Variants of an antibody Fv against ribonuclease P protein

The target is the ribonuclease P protein component from Nesterenkonia.

Target sequence: MLPRDHRLTASRDFGAVMRRGARAGGSAVVVTVLFRQTEPDTERDAEPAPWRGGLIVSKAVGNAVVRHRTQRRLRHILAELMAEPGLIPEGVGVDVVVRALQQVPETSHEELLGEVRSGIRRAVKKARRHLERTDA

Starting Fv, numbered sequentially along each chain: VH: EVQLQQSGAELVRAGSSVKMSCKASGYNFETSVMNWVKQRPGQGLEWIGYIQIFFDLTKYNEKFKGKTTLTVDKSSSTAYMQLRSLTSEDSAVYFCARFTPYSTNGDGFYWGQGTTLTVSS VL: DIQMTQTTSSLSASLGDRVTISCRASQDISKYLNWYQQKPDGTVKLLIYYASKLGSGVPSRFSGSGSGTDYSLTISNLEQEDIATYFCQQVRSLPYTFGGGTKLEIK

Folding the sequences together gives this model.
């Protein structure tokens, strides 16, 4: 289970990532990243965690047992990777959503970890370029 | 092993400019934040500003806007601070420092050794 | 701007003592407070972040506490190497600001 401060739980925030975030797909997952531009002067109650994560695991992945196992695997992988030094930029809030594709149950842990890491890295780079084009 | 190696002491005339450097090693410079901090003799510490390197985003303390320019060279992992229109009030030790409110553990906090600036009239 | 106040500017204590250094913010900083040690040679090192979390490689005789506007650093079992100046820093909002420092001497 992701710690409470690292959960992307509000449907509004989840929707913002899916609408405006940068996507990077692989064979097993699609990773979407959105940078929150949080002013350091934000009030205590609006204070974000450094990163928040969410998962999309649909019935295309399998039955309920398979989906719960997939959620647990991806949750663990995401928590590990978001703590990895240098993978996400410091000093800015990062929202990440990992969508499981139907191949995840057949994907080894090592392969799945690599796919999510690569997806995060590519989505982060893409999100930076999107932000650069839209800032004026 | 993380290191922030700052350039050597400077003695400069009032009215001139100076540019000092902070070379980073042992971590991912491009995804981090570099702060600059001023310490005058017998005085506390003053935050000058930072650059979030990944976004090329610079924030300044209002006291230092117009006085300072923060830049980076990603290829050499080096941060720079330029001070202009120097006066005796600019005589101080200047630190580069890595810190952020978003720290996830105690490994992300490092300070350079400081660069002493002396401004002569 | 958030003002950070360390009312004690210098402090003398004996080896083995326990000392507490106080830091007060002019408004709530929600534990976004760091403690730094500056040695006499000028080098600066993190001791505590987020009010109470121990920096990497920092001896456990250092601890931090507090919330809201009132924070403290405690040093247990003072050692000779603890001769330094101690600064608090808020990172709740820009501009980041520091306390005036507390110089610790050992007699």
């Amino acid at each position: 289970m992701l710690p409470r401060d690292h959960r992307l739980t509000a449907s509004r925030d989840f929707g913002a990532v899916m609408r405006r975030g940068a996507r990077a797909g692989g064979s097993a997952v699609v990773v979407t990243v959105l940078f929150r531009q949080t002013e350091p002067d934000t009030e205590r109650d609006a204070e974000p965690a450094p990163w928040r994560g969410g998962l999309i695991v649909s019935k295309a992945v399998g039955n309920a047992v398979v989906r719960h196992r997939t959620q647990r695997r991806l949750r663990h992988i995401l928590a590990e990777l978001m703590a990895e030094p240098g993978l996400i930029p410091e000093g800015v809030g990062v929202d990440v959503v990992v969508r499981a594709l139907q191949q995840v149950p057949e994907t080894s842990h090592e392969e799945l970890l690599g796919e999510v890491r690569s997806g995060i890295r590519r989505a982060v780079k893409k999100a930076r370029r999107h932000l650069e084009r839209t800032d004026a | 092993e993380v290191q922030l190696q700052q350039s050597g002491a400077e003695l400069v005339r009032a009215g001139s400019s100076v540019k000092m450097s902070c070379k980073a090693s042992g971590y991912n410079f491009e995804t981090s934040v570099m702060n600059w901090v001023k310490q005058r003799p017998g005085q506390g510490l003053e935050w000058i500003g930072y650059i979030q390197i990944f976004f090329d985003l610079t924030k300044y303390n209002e006291k230092f806007k117009g006085k300072t320019t923060l830049t980076v060279d990603k290829s050499s992992s080096t941060a720079y601070m330029q001070l202009r229109s120097l006066t005796s009030e600019d005589s101080a030790v200047y630190f580069c420092a890595r810190f952020t409110p978003y720290s996830t553990n105690g490994d992300g906090f490092y300070w350079g050794q400081g660069t002493t600036l002396t401004v002569s009239s | 701007d958030i003002q950070m106040t360390q009312t004690t500017s210098s402090l003398s204590a004996s080896l083995g003592d326990r000392v507490t250094i106080s830091c007060r913010a002019s408004q709530d900083i929600s534990k976004y407070l760091n403690w730094y040690q500056q040695k006499p040679d000028g080098t600066v090192k993190l001791l505590i972040y987020y009010a109470s979390k121990l920096g990497s490689g920092v001896p456990s005789r250092f601890s931090g506490s507090g919330s809201g506007t009132d924070y403290s650093l405690t040093i247990s079992n003072l050692e000779q190497e603890d001769i330094a100046t101690y600064f608090c820093q808020q990172v709740r909002s820009l501009p980041y600001t520091f306390g005036g420092g507390t110089k610790l001497e050992i007699k």

All structures and outcomes here are computed predictions, and none has been confirmed by experiment.

Due to heavy Y102R, the predicted interaction is reinforced. In CDR-H3, heavy Tyr102 lies against target Pro50, Gly91 and Val92, whereas the arginine rests on target Glu43, in an acidic loop that should suit a positive charge. The Fv repositions, so heavy Glu30 gains a salt bridge with target Arg128, and heavy Asn28 and Thr31 hydrogen-bond to the backbone of target Gly86. The benefit may come largely from these more distant contacts. This variant becomes the parent.

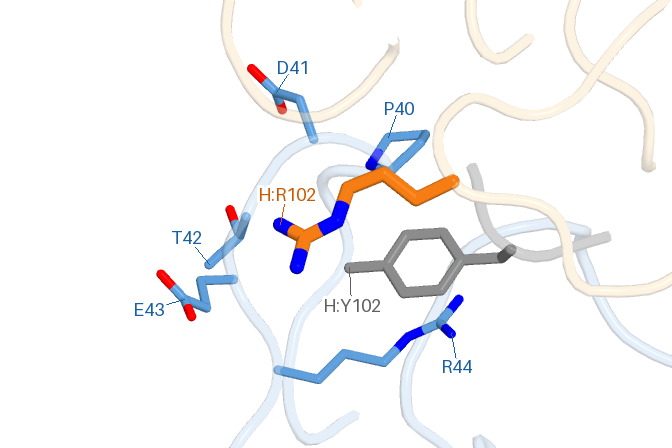
Heavy Y102R near target Pro40 to Arg44, with the old binder overlaid on the new pose, the old side chain gray, the new one orange and target residues blue. Here and below, any dashes link polar atoms that lie close in one sampled model; the text counts only contacts that most of the models share.

The variant bearing heavy V33I + light Y96H is predicted to hold the target better than the parent. In CDR-H1, heavy Val33 only grazes target Pro40 and Glu90, while the longer isoleucine packs against both and makes a backbone hydrogen bond to the glutamate. In CDR-L3, light His96 turns the tyrosine's faint contact with target Asp41 into a hydrogen bond. Either change could be responsible, and both are carried forward.

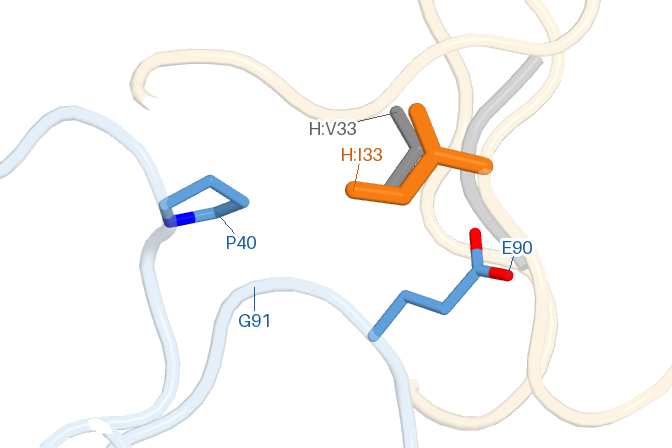
Heavy V33I with target Pro40, Glu90 and Gly91.

Heavy F55Y probably makes a far worse binder. Heavy Phe55, in CDR-H2, nestles among target Phe35, Thr38, Pro89, Val92 and Arg128. With tyrosine, no reliable binding pose emerges, so there are no new contacts to inspect. A plausible inference is that this largely nonpolar patch has neither room nor a hydrogen-bonding partner for the added hydroxyl. The parent stays.

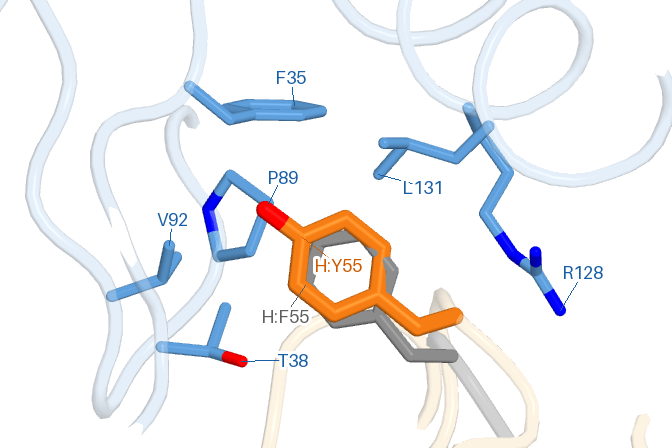
Heavy F55Y with target Phe35, Thr38, Pro89, Val92, Arg128 and Leu131.

When introduced into the parent, light L94R impairs predicted binding. Light Leu94 in CDR-L3 rests on target Asp41. The arginine instead engages target Asp45 and forms a salt bridge with target Glu47. As the pose moves, heavy Thr31 loses its hydrogen bond to target Gly86 and heavy Ile33 leaves target Pro40. The new charge pair seems not to repay these losses, and the leucine is kept.

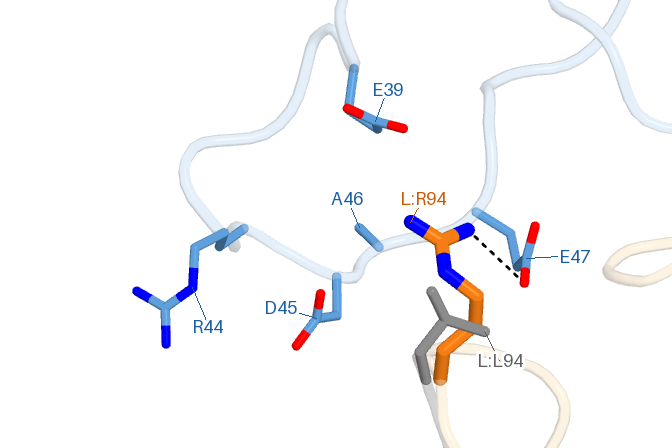
Light L94R near target Glu39 and Arg44 to Glu47, with the old binder overlaid on the new pose.

With heavy R102Y + light R92N, the modelled interaction is severely undermined. In the parent, heavy Arg102 and light Arg92, in CDR-L3, merely brush the acidic loop. The tyrosine lies against target Glu47 and Pro48, and the asparagine hydrogen-bonds to target Arg44, but the Fv moves and heavy Tyr50 loses its hydrogen bond to target Asp41. Removing positive charge beside this loop may be costly even where direct contact is light. Neither change is kept.

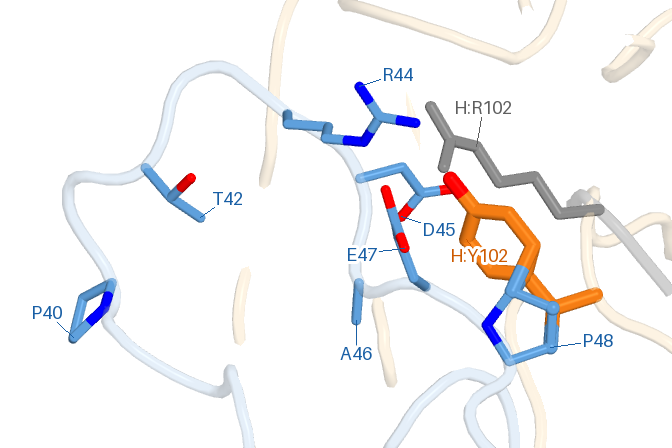
Heavy R102Y with target Pro40, Thr42 and Arg44 to Pro48.

The variant carrying heavy F54L + heavy L57F is expected to bind far less well than the parent. Both changes are in CDR-H2. Heavy Phe54 spans target Pro89 and the helix residues Val124 and Arg128, whereas leucine reaches only the proline. At heavy position 57, phenylalanine extends the leucine's contact with target Glu39 to target Pro40 and Val92. The pose shifts, and heavy Ile33 and Tyr50 come off target Pro40. Lost helix packing, added bulk or both could be at fault, and the pair is dropped.

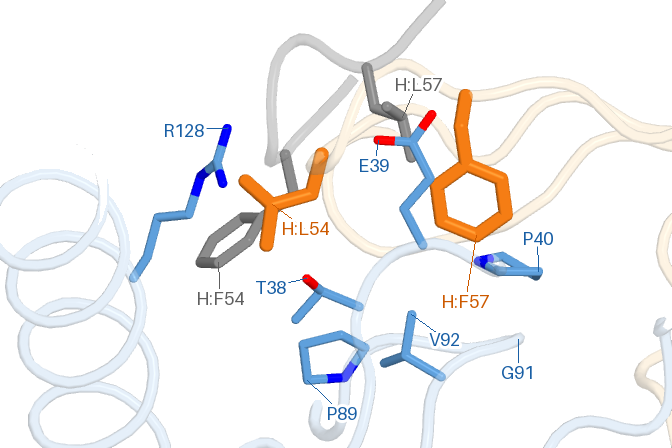
Heavy F54L + heavy L57F with target Thr38 to Pro40, Pro89, Gly91, Val92 and Arg128.

Heavy L57N is predicted to give a better binder. Where leucine simply leans on target Glu39, the asparagine amide donates a hydrogen bond to it, a more natural match for an acidic residue. Nearby, heavy Gln52 gains a hydrogen bond to the backbone of target Thr38 and packs against target Pro40. This variant is the new parent.

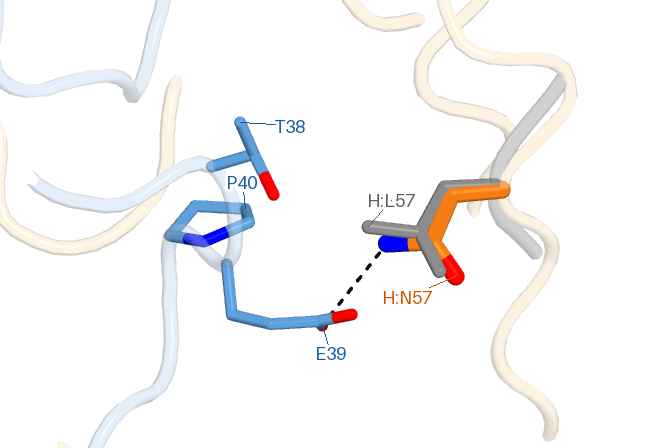
Heavy L57N with target Thr38, Glu39 and Pro40.

Introducing heavy I33H sharply impairs predicted binding. Heavy Ile33 bridges target Pro40 and Glu90, but histidine keeps only a glancing contact with the proline. The Fv shifts, breaking the hydrogen bonds from heavy Tyr50 to target Asp41 and from heavy Gln52 to the backbone of target Glu90. A flat, polar ring appears to fit between these two loops less well than a branched aliphatic side chain, so isoleucine stays.

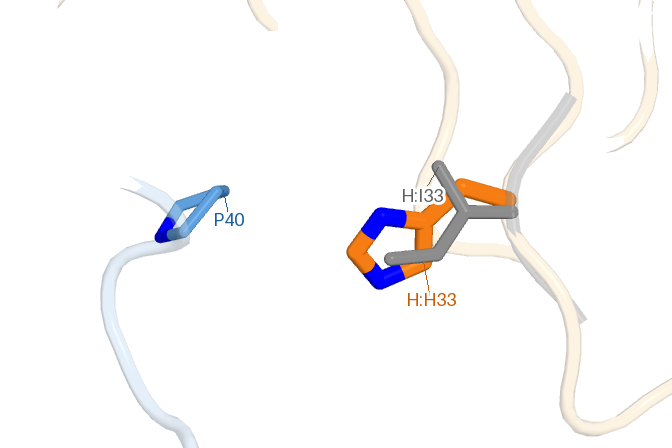
Heavy I33H with target Pro40, the old binder overlaid on the new pose.

Due to heavy T31V + heavy S32D, the computed interaction is greatly weakened. In CDR-H1, valine keeps the threonine's backbone hydrogen bond with target Glu90 but loses the bond to target Gly86 and the contact with target Ile88. Heavy Ser32 hardly touches target Glu90, and aspartate puts a like charge beside it. Repulsion could explain why the pose moves, though this variant cannot separate the two changes. Both are discarded.

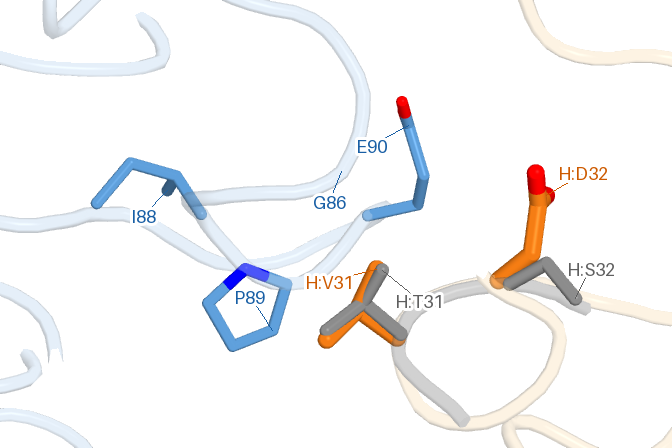
Heavy T31V + heavy S32D with target Gly86, Ile88, Pro89 and Glu90.

The variant bearing heavy R98Q is predicted to bind about as well as the parent. Heavy Arg98, at the base of CDR-H3, forms a salt bridge with target Glu90, while glutamine makes no lasting contact. The bridge apparently adds little, perhaps because heavy Thr31, Gln52 and Thr100 also hold that residue in the parent. With nothing gained, the arginine remains.

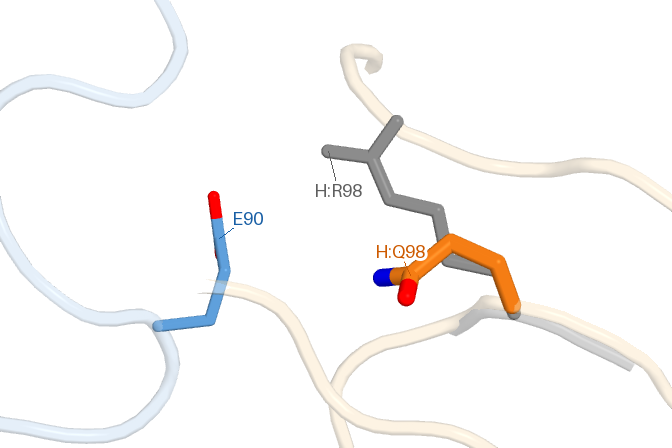
Heavy R98Q with target Glu90.

Heavy T100I + heavy R102N probably makes a worse binder. Isoleucine preserves the threonine's packing against target Glu90 but has no hydroxyl to hydrogen-bond with it. Heavy Arg102 bonds to the backbone of target Thr42 in this parent, whereas asparagine settles on target Glu47. The pose changes, and heavy Ile33 and Tyr50 lose target Pro40. Either lost hydrogen bond, or the lost charge, may matter. The parent is unchanged.

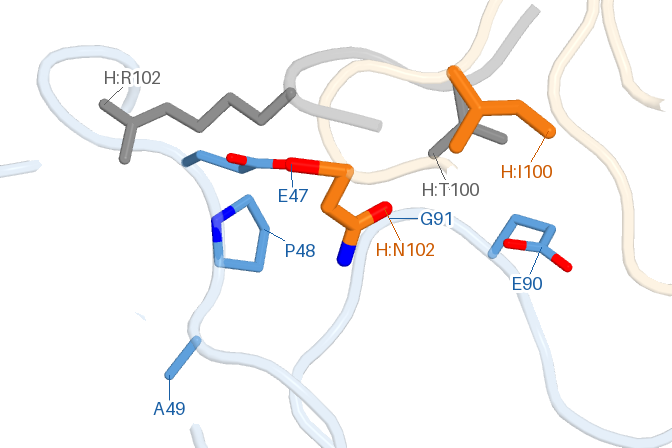
Heavy T100I + heavy R102N near target Glu47 to Ala49, Glu90 and Gly91, with the old binder overlaid on the new pose.

When placed in the parent, heavy N57E + heavy P101L greatly reduces predicted binding. Glutamate loses the asparagine's hydrogen bond to target Glu39, as might be expected of two acids. In CDR-H3, heavy Pro101 sits on target Pro40, while leucine contacts target Asp45 and Ala46 in a displaced pose. Charge repulsion and a more flexible CDR-H3 are both possible causes, and neither change is retained.

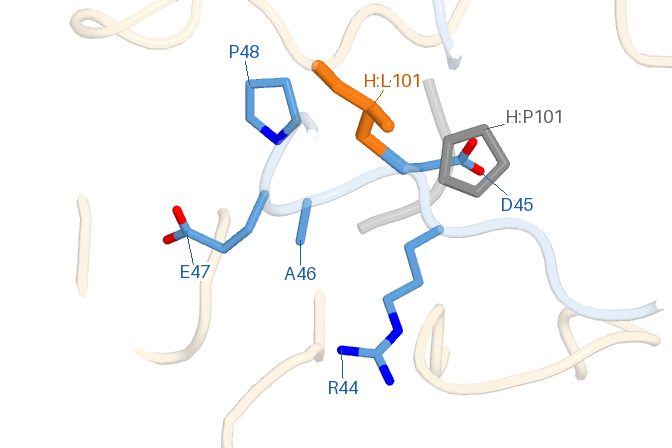
Heavy P101L near target Arg44 to Pro48, with the old binder overlaid on the new pose.

With heavy I33V + light Y32Q, the predicted interaction is undermined. The shorter valine still engages target Glu90 but no longer packs against target Pro40, and heavy Asn57 loses its bond to target Glu39. In CDR-L1, the change only trades a faint contact with target Asp45 for one with target Arg44. The contacts point toward heavy position 33, although its effect is not isolated. The parent stands.

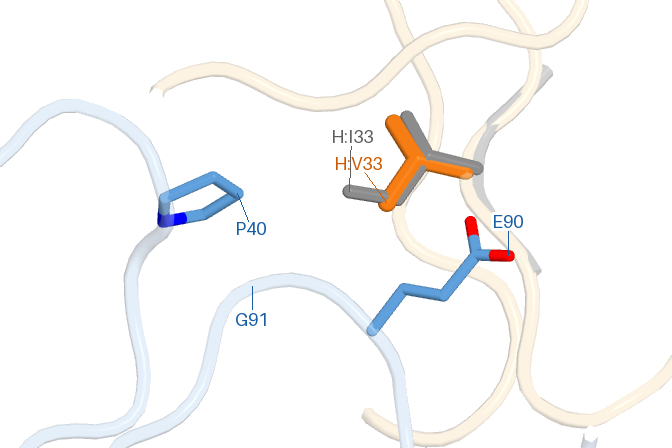
Heavy I33V with target Pro40, Glu90 and Gly91.

The variant with heavy S32Q is expected to hold the target far worse than the parent. Glutamine presses against target Glu90, which serine scarcely reaches. The Fv shifts, and heavy Tyr50, Gln52 and Asn57 lose hydrogen bonds to target Asp41, Thr38 and Glu39, respectively. Since glutamine is uncharged, size may be a problem here, and it may also have been for aspartate. Serine is kept.

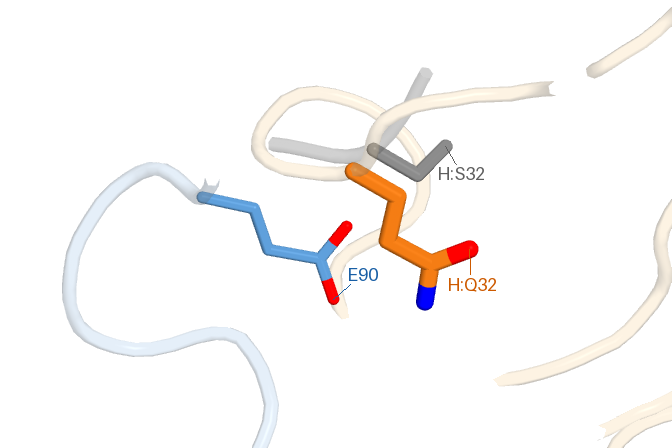
Heavy S32Q with target Glu90.

Heavy T31V on its own is probably a neutral change for binding. Valine resembles threonine in shape and keeps the packing on target Gly86, Ile88 and Pro89, along with the backbone bond to target Glu90. The hydrogen bond to target Gly86 disappears at little apparent cost, as does that of heavy Gln52 to target Glu90. This suggests that heavy S32D drove the loss when the two were paired. The parent keeps its threonine.

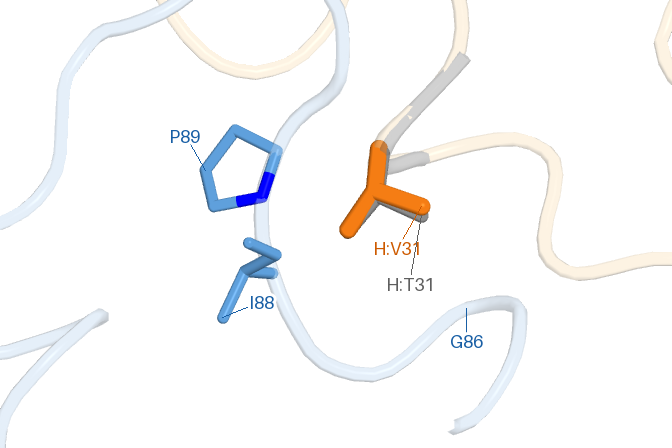
Heavy T31V with target Gly86, Ile88 and Pro89.

The best design overall carries heavy V33I + heavy L57N + heavy Y102R + light Y96H. Its interface is modelled with confidence, and it is predicted to bind far better than the starting Fv.

Final Fv: VH: EVQLQQSGAELVRAGSSVKMSCKASGYNFETSIMNWVKQRPGQGLEWIGYIQIFFDNTKYNEKFKGKTTLTVDKSSSTAYMQLRSLTSEDSAVYFCARFTPRSTNGDGFYWGQGTTLTVSS VL: DIQMTQTTSSLSASLGDRVTISCRASQDISKYLNWYQQKPDGTVKLLIYYASKLGSGVPSRFSGSGSGTDYSLTISNLEQEDIATYFCQQVRSLPHTFGGGTKLEIK

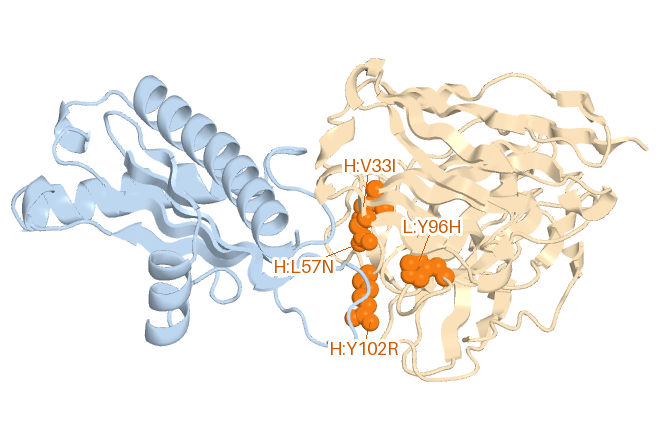
The whole final complex, with the target pale blue, the binder pale orange and side chains that differ from the start as orange spheres.

The predictions favor a binder that grips the target loops around Pro40 and Glu90 together. At the center they favor isoleucine at heavy 33, touching both loops, beside a small serine at heavy 32. Phenylalanine at heavy 55 suits the patch around target Phe35, Pro89 and Val92, and phenylalanine at heavy 54 extends the packing to the helix at target Val124 and Arg128, though the latter position was never varied alone.

Along the acidic loop, the favored side chains are hydrogen-bond donors and positive charges: heavy Asn57 at target Glu39, heavy Tyr50 and light His96 at target Asp41, and heavy Arg102 near target Thr42. The hydroxyl of heavy Thr31 and the salt bridge of heavy Arg98 each appear dispensable.

The predictions argue against a hydroxyl on the ring at heavy 55, histidine at heavy 33, a larger residue at heavy 32 and, less certainly, acids facing target Glu39 or Glu90. They also disfavor new contacts farther along the acidic loop, such as that of light Arg94, when these cost the hold on target Pro40 and Asp41.